Tuning a minibinder against a DUF3990 domain-containing protein

The starting design is a helical minibinder of 94 residues, modelled against a DUF3990 domain-containing protein from the Bacillus cereus group. All structures and effects on binding described here come from computer prediction, not from experiments.

Target sequence: MKINLYHRASKEKAESIMKNGFRLPDESGRWGKGIYFATTDNWQISSFGDTVIKAVVDSSDILSRKYELIARDYDLDLEEPEGYTHMDEFVTRILRYKGIAIDYENNEYEDIEVCIYDTSVLLGIQILSCG

Starting design: MRLSPRMRAIIRRAGSPVDERTVRDYALTIRRVARRAIRNGETPEEAGRELISVLERYAAGAPPDGARDIRAFIAFLEDHGEEFMDAAMAEERQ

Computed backbone of the complex, before any changes:
Amino acid sequence: MKINLYHRASKEKAESIMKNGFRLPDESGRWGKGIYFATTDNWQISSFGDTVIKAVVDSSDILSRKYELIARDYDLDLEEPEGYTHMDEFVTRILRYKGIAIDYENNEYEDIEVCIYDTSVLLGIQILSCG
Amino acid sequence: MRLSPRMRAIIRRAGSPVDERTVRDYALTIRRVARRAIRNGETPEEAGRELISVLERYAAGAPPDGARDIRAFIAFLEDHGEEFMDAAMAEERQ
Repeated sequence: MKINLYHRASKEKAESIMKNGFRLPDESGRWGKGIYFATTDNWQISSFGDTVIKAVVDSSDILSRKYELIARDYDLDLEEPEGYTHMDEFVTRILRYKGIAIDYENNEYEDIEVCIYDTSVLLGIQILSCG
Repeated sequence: MRLSPRMRAIIRRAGSPVDERTVRDYALTIRRVARRAIRNGETPEEAGRELISVLERYAAGAPPDGARDIRAFIAFLEDHGEEFMDAAMAEERQ
């Protein structure tokens, strides 16, 4: 099943992404080194910019988990930063998925946070106008 | 995690399919279980069973090729888990 993904960036960064593709970051975010998306385009965060990029991914490439269950299911110590910042290695090397989708439940935007660790799974990349 | 000479010897005796690369891929998981075992006063045998239990949960959530590889590591731990975790816990105490 195909899932729509939305990413906010500055106009300059979005243009670079369209020309060069997404580039995996050197620094880990909350769920590891990857590109962060939401499943809706009503994401409140604008610190990354006002330009919205849409992509598509197959859900079979993505590990999907509810936030409250992830520590239990994968034996993570949520008080240790190592448990979060190496999630990319765990998901890709051990579980053999290409990204992770975290359902925070009761989040005010009714979206799921998705971190993609392998940019080759991103299809149909296009800029949407802000707004 | 660095592989001690003792860990390397255990891996070598077990033979394929588990090798040093396998152990490095699971390094964070092994360290987490070892630290918890030390904190809780668990024996190496109990730590080995706990690591197997964690890996069973990983395998349940993985696609077939991932699950197969995880189960290969479980099989190694069923044969060598007490000795392996004794070595891993010794490294964590350092």

The binder meets the target with helices 2, 3 and 4 and the loop after helix 3. On helix 2, Y26 rests on target I94 and L28 on target H86. Binder R32 hydrogen-bonds to the backbone of target D75, while binder R35 and R36 form salt bridges with target E82 and D75, respectively.

On helix 3, V54 lies against target D75, and binder R57 pairs with that aspartate while hydrogen-bonding to the backbone of target R72. Binder Y58 sits against target Y74 and F90, with a hydrogen bond to the Y74 backbone, and the backbone of binder G61 bonds to target Y97. In the binder's loop, A62 touches target L95, and P63 touches target R96 and Y97. From helix 4, D69 forms a salt bridge with target R96, and I70 leans on target I94.

Versus the starting design, the R39E/Y58W mutant is predicted to bind worse. Binder position 39 has no lasting target contact with either charge. The tryptophan at 58 keeps the tyrosine's contacts and also reaches target I94. Elsewhere, binder D25 gains a salt bridge with target R93, while binder R35 loses its bridge to target E82. These contacts do not clearly explain the decline, and either substitution could be responsible.

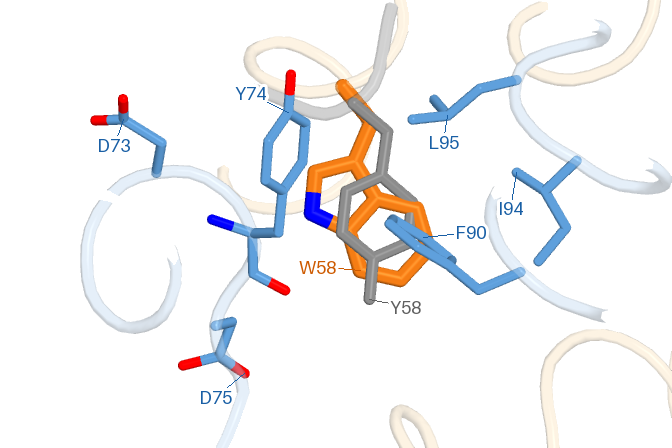
Y58W near target Y74, F90 and I94, with the old side chain in gray, the new one in orange and target residues in blue. Each close-up shows one of several predicted models, with close polar atoms joined by dashes; only those that persist from model to model count as bonds in the text.

When you put V54Y/D69W into the binder, predicted affinity for the target falls sharply. The model can no longer place the binder reliably. A compact valine beside target D75 and an aspartate paired with target R96 have both become bulky aromatics, so crowding and a lost charge pair are both plausible causes.

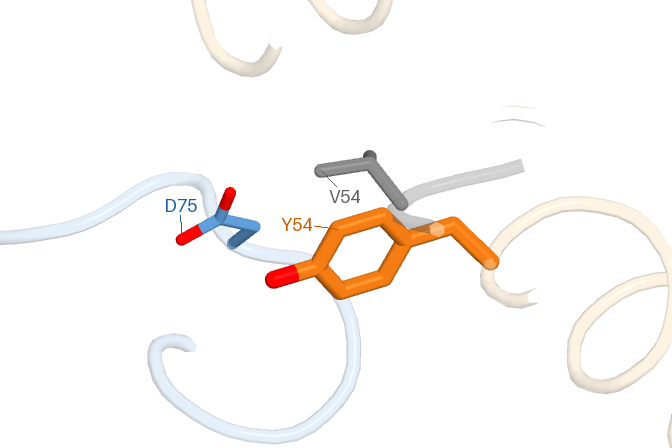
V54Y beside target D75.

The model suggests that R32M leaves affinity for the target far lower than before. The arginine hydrogen-bonds to the backbone of target D75, and without it no dependable complex emerges. Methionine is also long and flexible, but its side chain is uncharged and cannot donate that bond, which suggests that reach alone is not enough here.

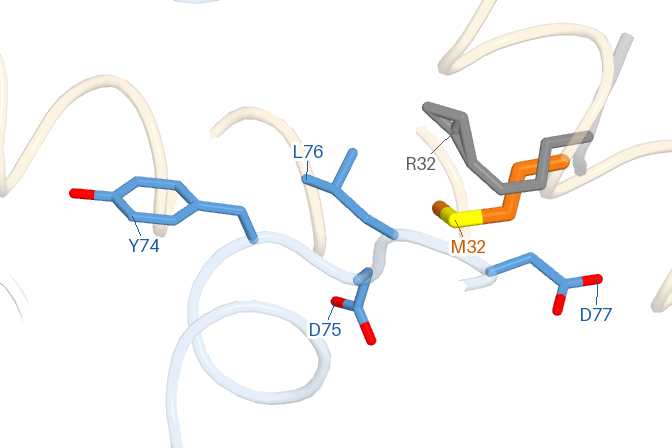
R32M near target Y74, D75, L76 and D77.

Introduced into the starting design, R32E produces a large loss in computed binding. The binder's placement is again uncertain. Glutamate cannot replace the arginine's hydrogen bond, and it brings negative charge to a target loop that already carries D75 and D77, so repulsion probably adds to the cost.

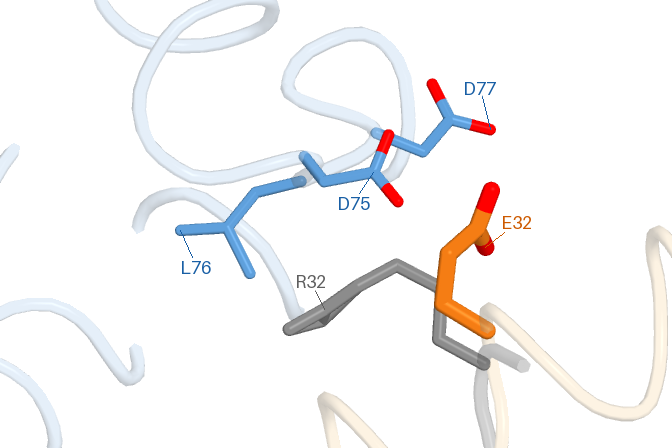
R32E beside target D75, L76 and D77.

The short version for Y26G/D69S: much worse predicted binding. Glycine removes the ring that covers target I94 and tends to loosen helices, while serine removes the charge that pairs with target R96. With no trustworthy arrangement to inspect and both changes made together, their effects cannot be separated.

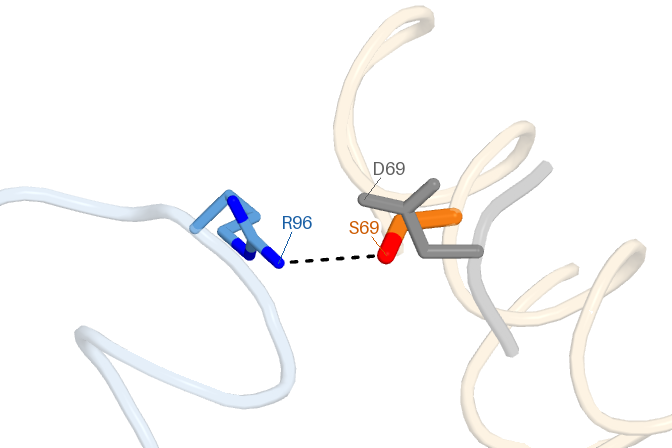
D69S next to target R96.

Versus the best design so far, still the starting one, Y58L/D65E is predicted to bind far worse. The mutant finds no convincing position on the target. Leucine is hydrophobic but lacks the flat ring that meets target Y74 and F90. Binder D65 only grazes target R96, making the lost ring the likelier cause, though this pair cannot prove it.

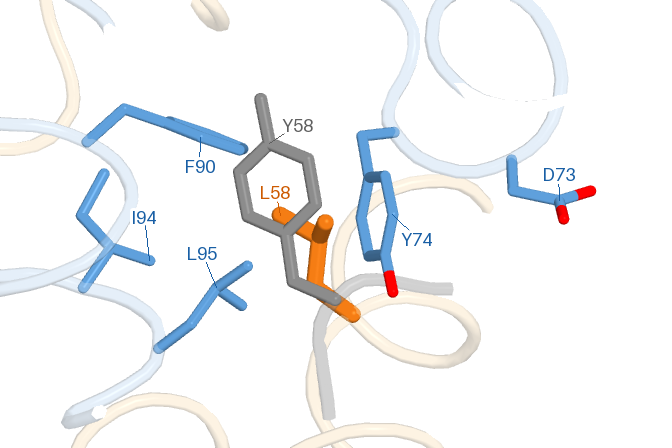
Y58L among target Y74, F90, I94 and L95.

When you put D69E into the binder, modelled affinity falls. The glutamate still forms a salt bridge with target R96, but the bridge between binder R35 and target E82 disappears. The longer side chain may shift how the binder sits or cost more to hold still. Keeping a charge does not guarantee keeping the fit.

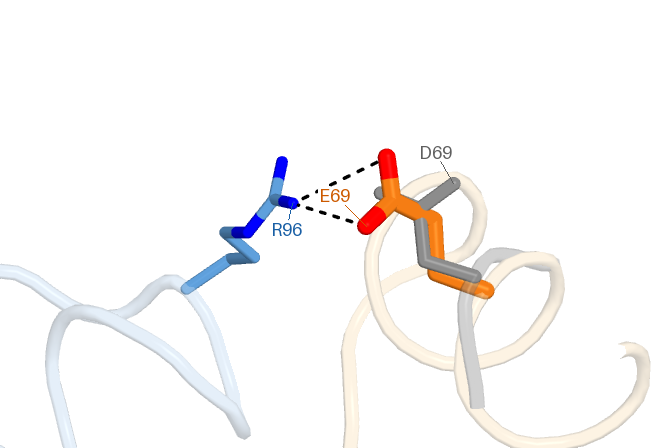
D69E alongside target R96.

The model suggests that L28H/Y58F leaves affinity higher than before, and this mutant becomes the best design so far. Histidine takes over the leucine's contact with target H86. Phenylalanine stays against target Y74 and F90 but gives up the backbone hydrogen bond, and binder D25 gains a salt bridge with target R93. The tyrosine hydroxyl thus looks dispensable, although this result cannot credit either substitution alone. Both are carried forward.

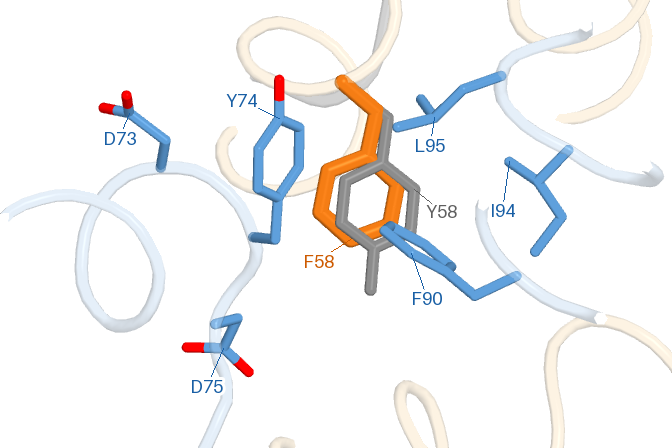
Y58F among target Y74, F90, I94 and L95.

Introduced into the best design so far, V54I produces essentially no net change in predicted binding. Isoleucine lies against target D75 just as valine does, although the bridge from binder D25 to target R93 drops out. There seems to be room for an extra methyl group but no reward for it, and valine stays.

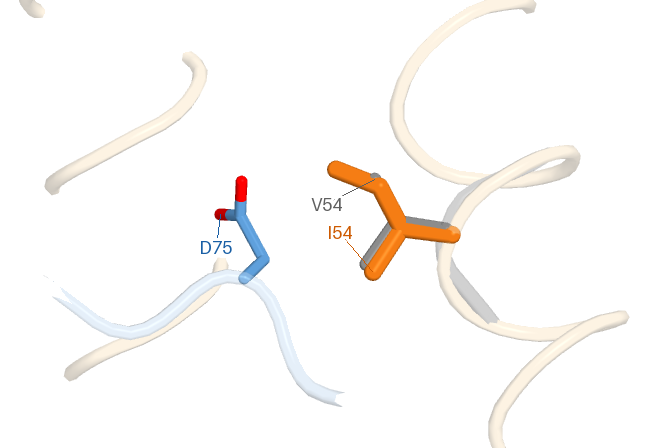
V54I next to target D75.

The short version for D69W: binding is expected to be much worse. Tryptophan still lies against target R96, but the salt bridge is gone. Aromatic rings can stack well on arginine, yet here that contact appears a poor trade for an opposite charge, and the ring's bulk may be a further burden.

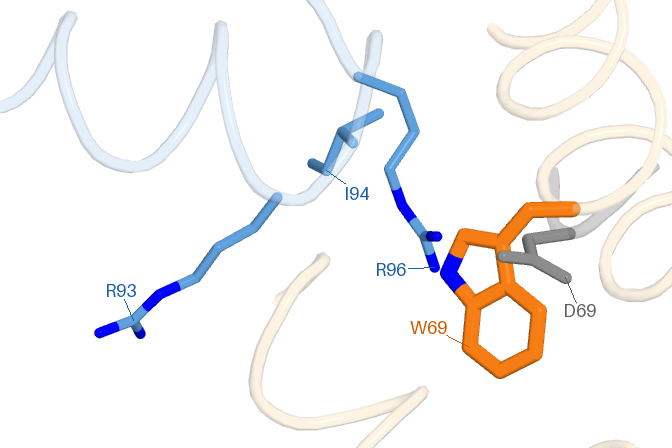
D69W near target R93, I94 and R96.

Versus the best design so far, R32N/V54R is computed to bind far worse. Before the change, binder R32 holds target D75 through both a backbone hydrogen bond and a salt bridge, and binder V54 touches the same residue. Afterward, the model settles on no reliable complex. Asparagine is probably too short and too neutral to stand in at 32, and arginine at 54 may crowd the site.

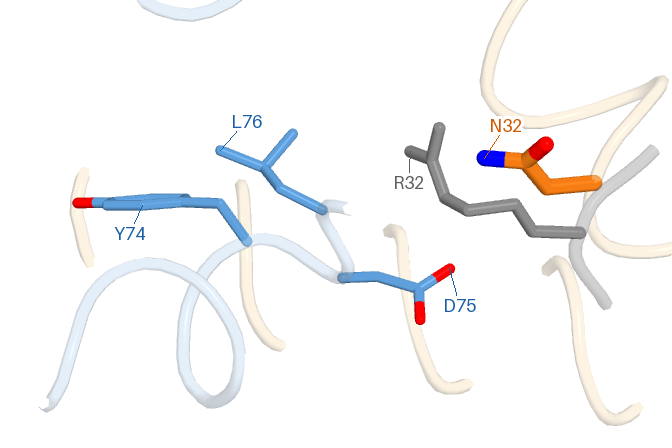
R32N beside target Y74, D75 and L76.

When you put M7E into the binder, predicted affinity rises. This position lies on helix 1, where neither methionine nor glutamate touches the target consistently, so the contacts do not explain the gain. An effect on the binder's own fold or charge balance is possible. M7E joins L28H/Y58F in the best design so far.

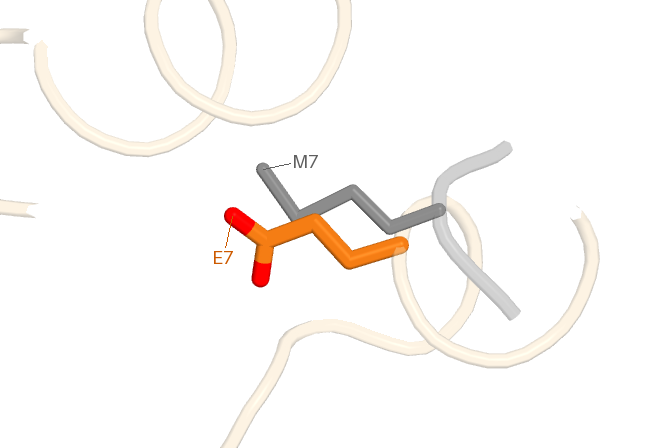
M7E on the binder, with no target residue near enough to be drawn.

The model suggests that D25W/F58K leaves affinity far lower than before. Binder D25 can no longer pair with target R93, and a charged lysine replaces the ring against target Y74 and F90. The mutant has no well-defined placement. Burying a charge on a hydrophobic patch is usually costly, but either substitution could contribute.

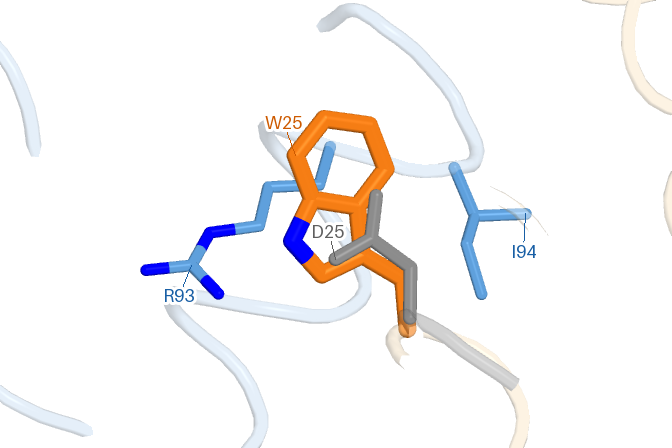
D25W near target R93 and I94, with the mutant laid onto the earlier design's pose.

Introduced into the best design so far, F58Y produces a loss in modelled binding. The ring keeps its contacts with target Y74 and F90 and regains the hydrogen bond to the Y74 backbone, while a salt bridge from binder D65 to target R96 is lost. This reversal isolates position 58 and favors phenylalanine in this background. A buried hydroxyl must shed its water, and the hydrogen bond may not repay that cost.

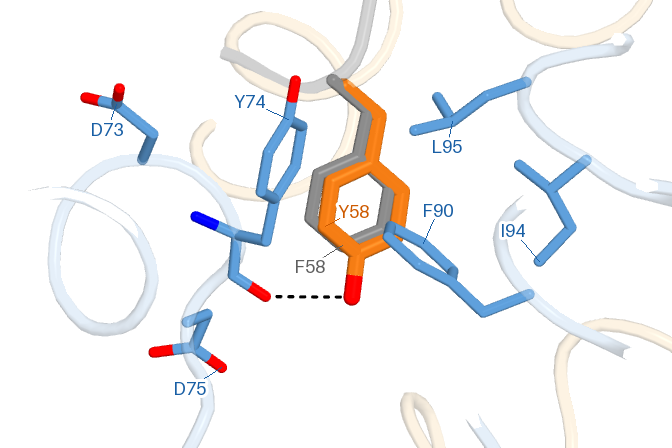
F58Y among target Y74, F90, I94 and L95.

The short version for G61Q/A62K: a steep drop in predicted binding. Beforehand, the glycine backbone bonds to target Y97 and the alanine touches target L95, whereas the mutant cannot be positioned with any certainty. These small residues sit where binder helix 3 turns into a loop, so longer side chains may block the close approach or distort the turn.

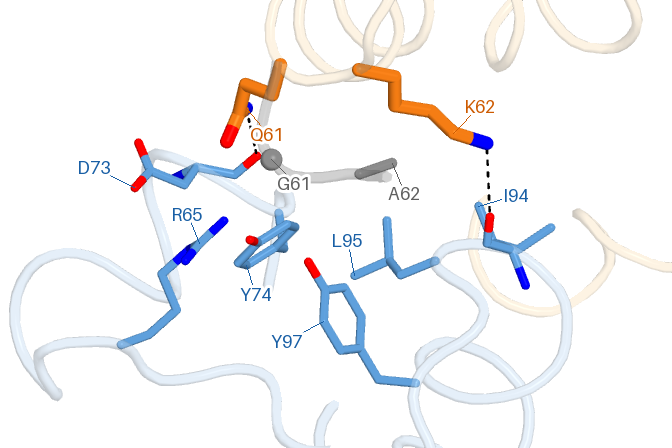
G61Q/A62K near target R65, Y74, L95 and Y97.

Versus the best design so far, M1Q is predicted to bind about equally well. Neither residue makes a persistent target contact from the binder's N terminus, which fits the neutral result. Methionine is retained.

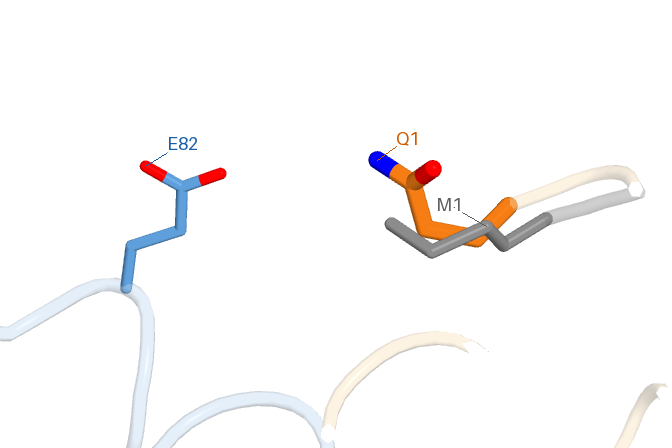
M1Q shown with target E82.

When you put D69L into the binder, computed affinity falls. Leucine only brushes target R96 where aspartate forms a salt bridge, and a new contact between binder F58 and target D75 does not make up the difference. Together with the glutamate and tryptophan mutants, this suggests that position 69 needs both negative charge and a short side chain.

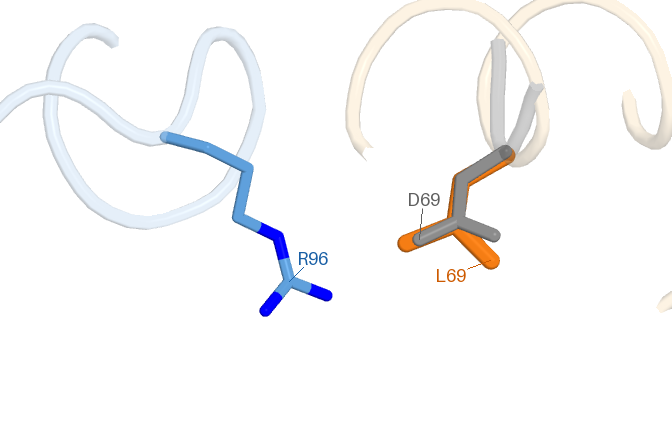
D69L beside target R96.

The model suggests that P63R leaves affinity higher than before. In the best design so far, the proline rests only on target Y97. Arginine keeps that contact, lies along target R96, hydrogen-bonds to the backbone of target S60 and forms a salt bridge with target D61. Its own backbone also bonds to that of target L95, plausibly through the amide hydrogen that proline lacks, and binder D65 settles against target R96. This wider network probably explains the gain, and P63R is kept.

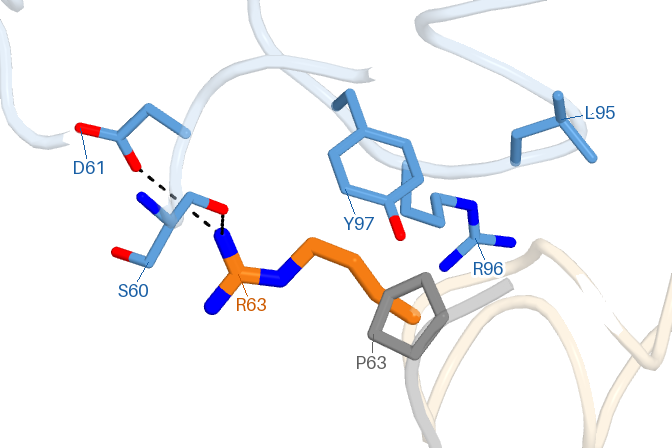
P63R among target S60, D61, L95, R96 and Y97.

The best design overall carries M7E/L28H/Y58F/P63R. It is predicted to bind far better than the starting design, and its interface is modelled with confidence.

Final design: MRLSPRERAIIRRAGSPVDERTVRDYAHTIRRVARRAIRNGETPEEAGRELISVLERFAAGARPDGARDIRAFIAFLEDHGEEFMDAAMAEERQ

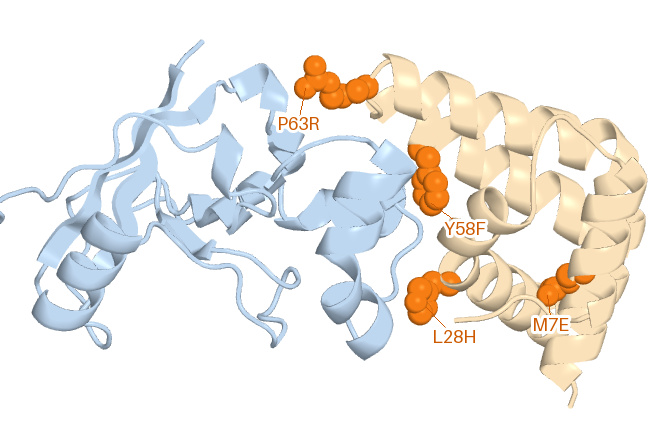
The whole final complex, with the target in pale blue, the binder in pale orange and the side chains that differ from the start as orange spheres.

The predictions favor a binder that covers the target's hydrophobic patch and matches the charges around it. At the center, they prefer phenylalanine to tyrosine at binder position 58, against target Y74 and F90, with binder Y26 and I70 on target I94. Target D75 is best served by arginine at binder position 32, accompanied by R36 and by valine or isoleucine at 54. Target R93 pairs with binder D25, and target R96 with binder D65 and D69, where aspartate at 69 beats every replacement tried. Arginine at binder position 63 extends the interface to target S60 and D61. Binder H28 meets target H86, though its separate value is untested, and glutamate at binder position 7 helps without steady contact.

The predictions argue against removing or reversing the charge at binder position 32, and against lengthening or neutralizing the side chain at 69. Less firmly, because the evidence comes from paired substitutions, they also disfavor tryptophan or a nonaromatic residue at 58, glycine at 26, and large side chains at 25, 54, 61 and 62.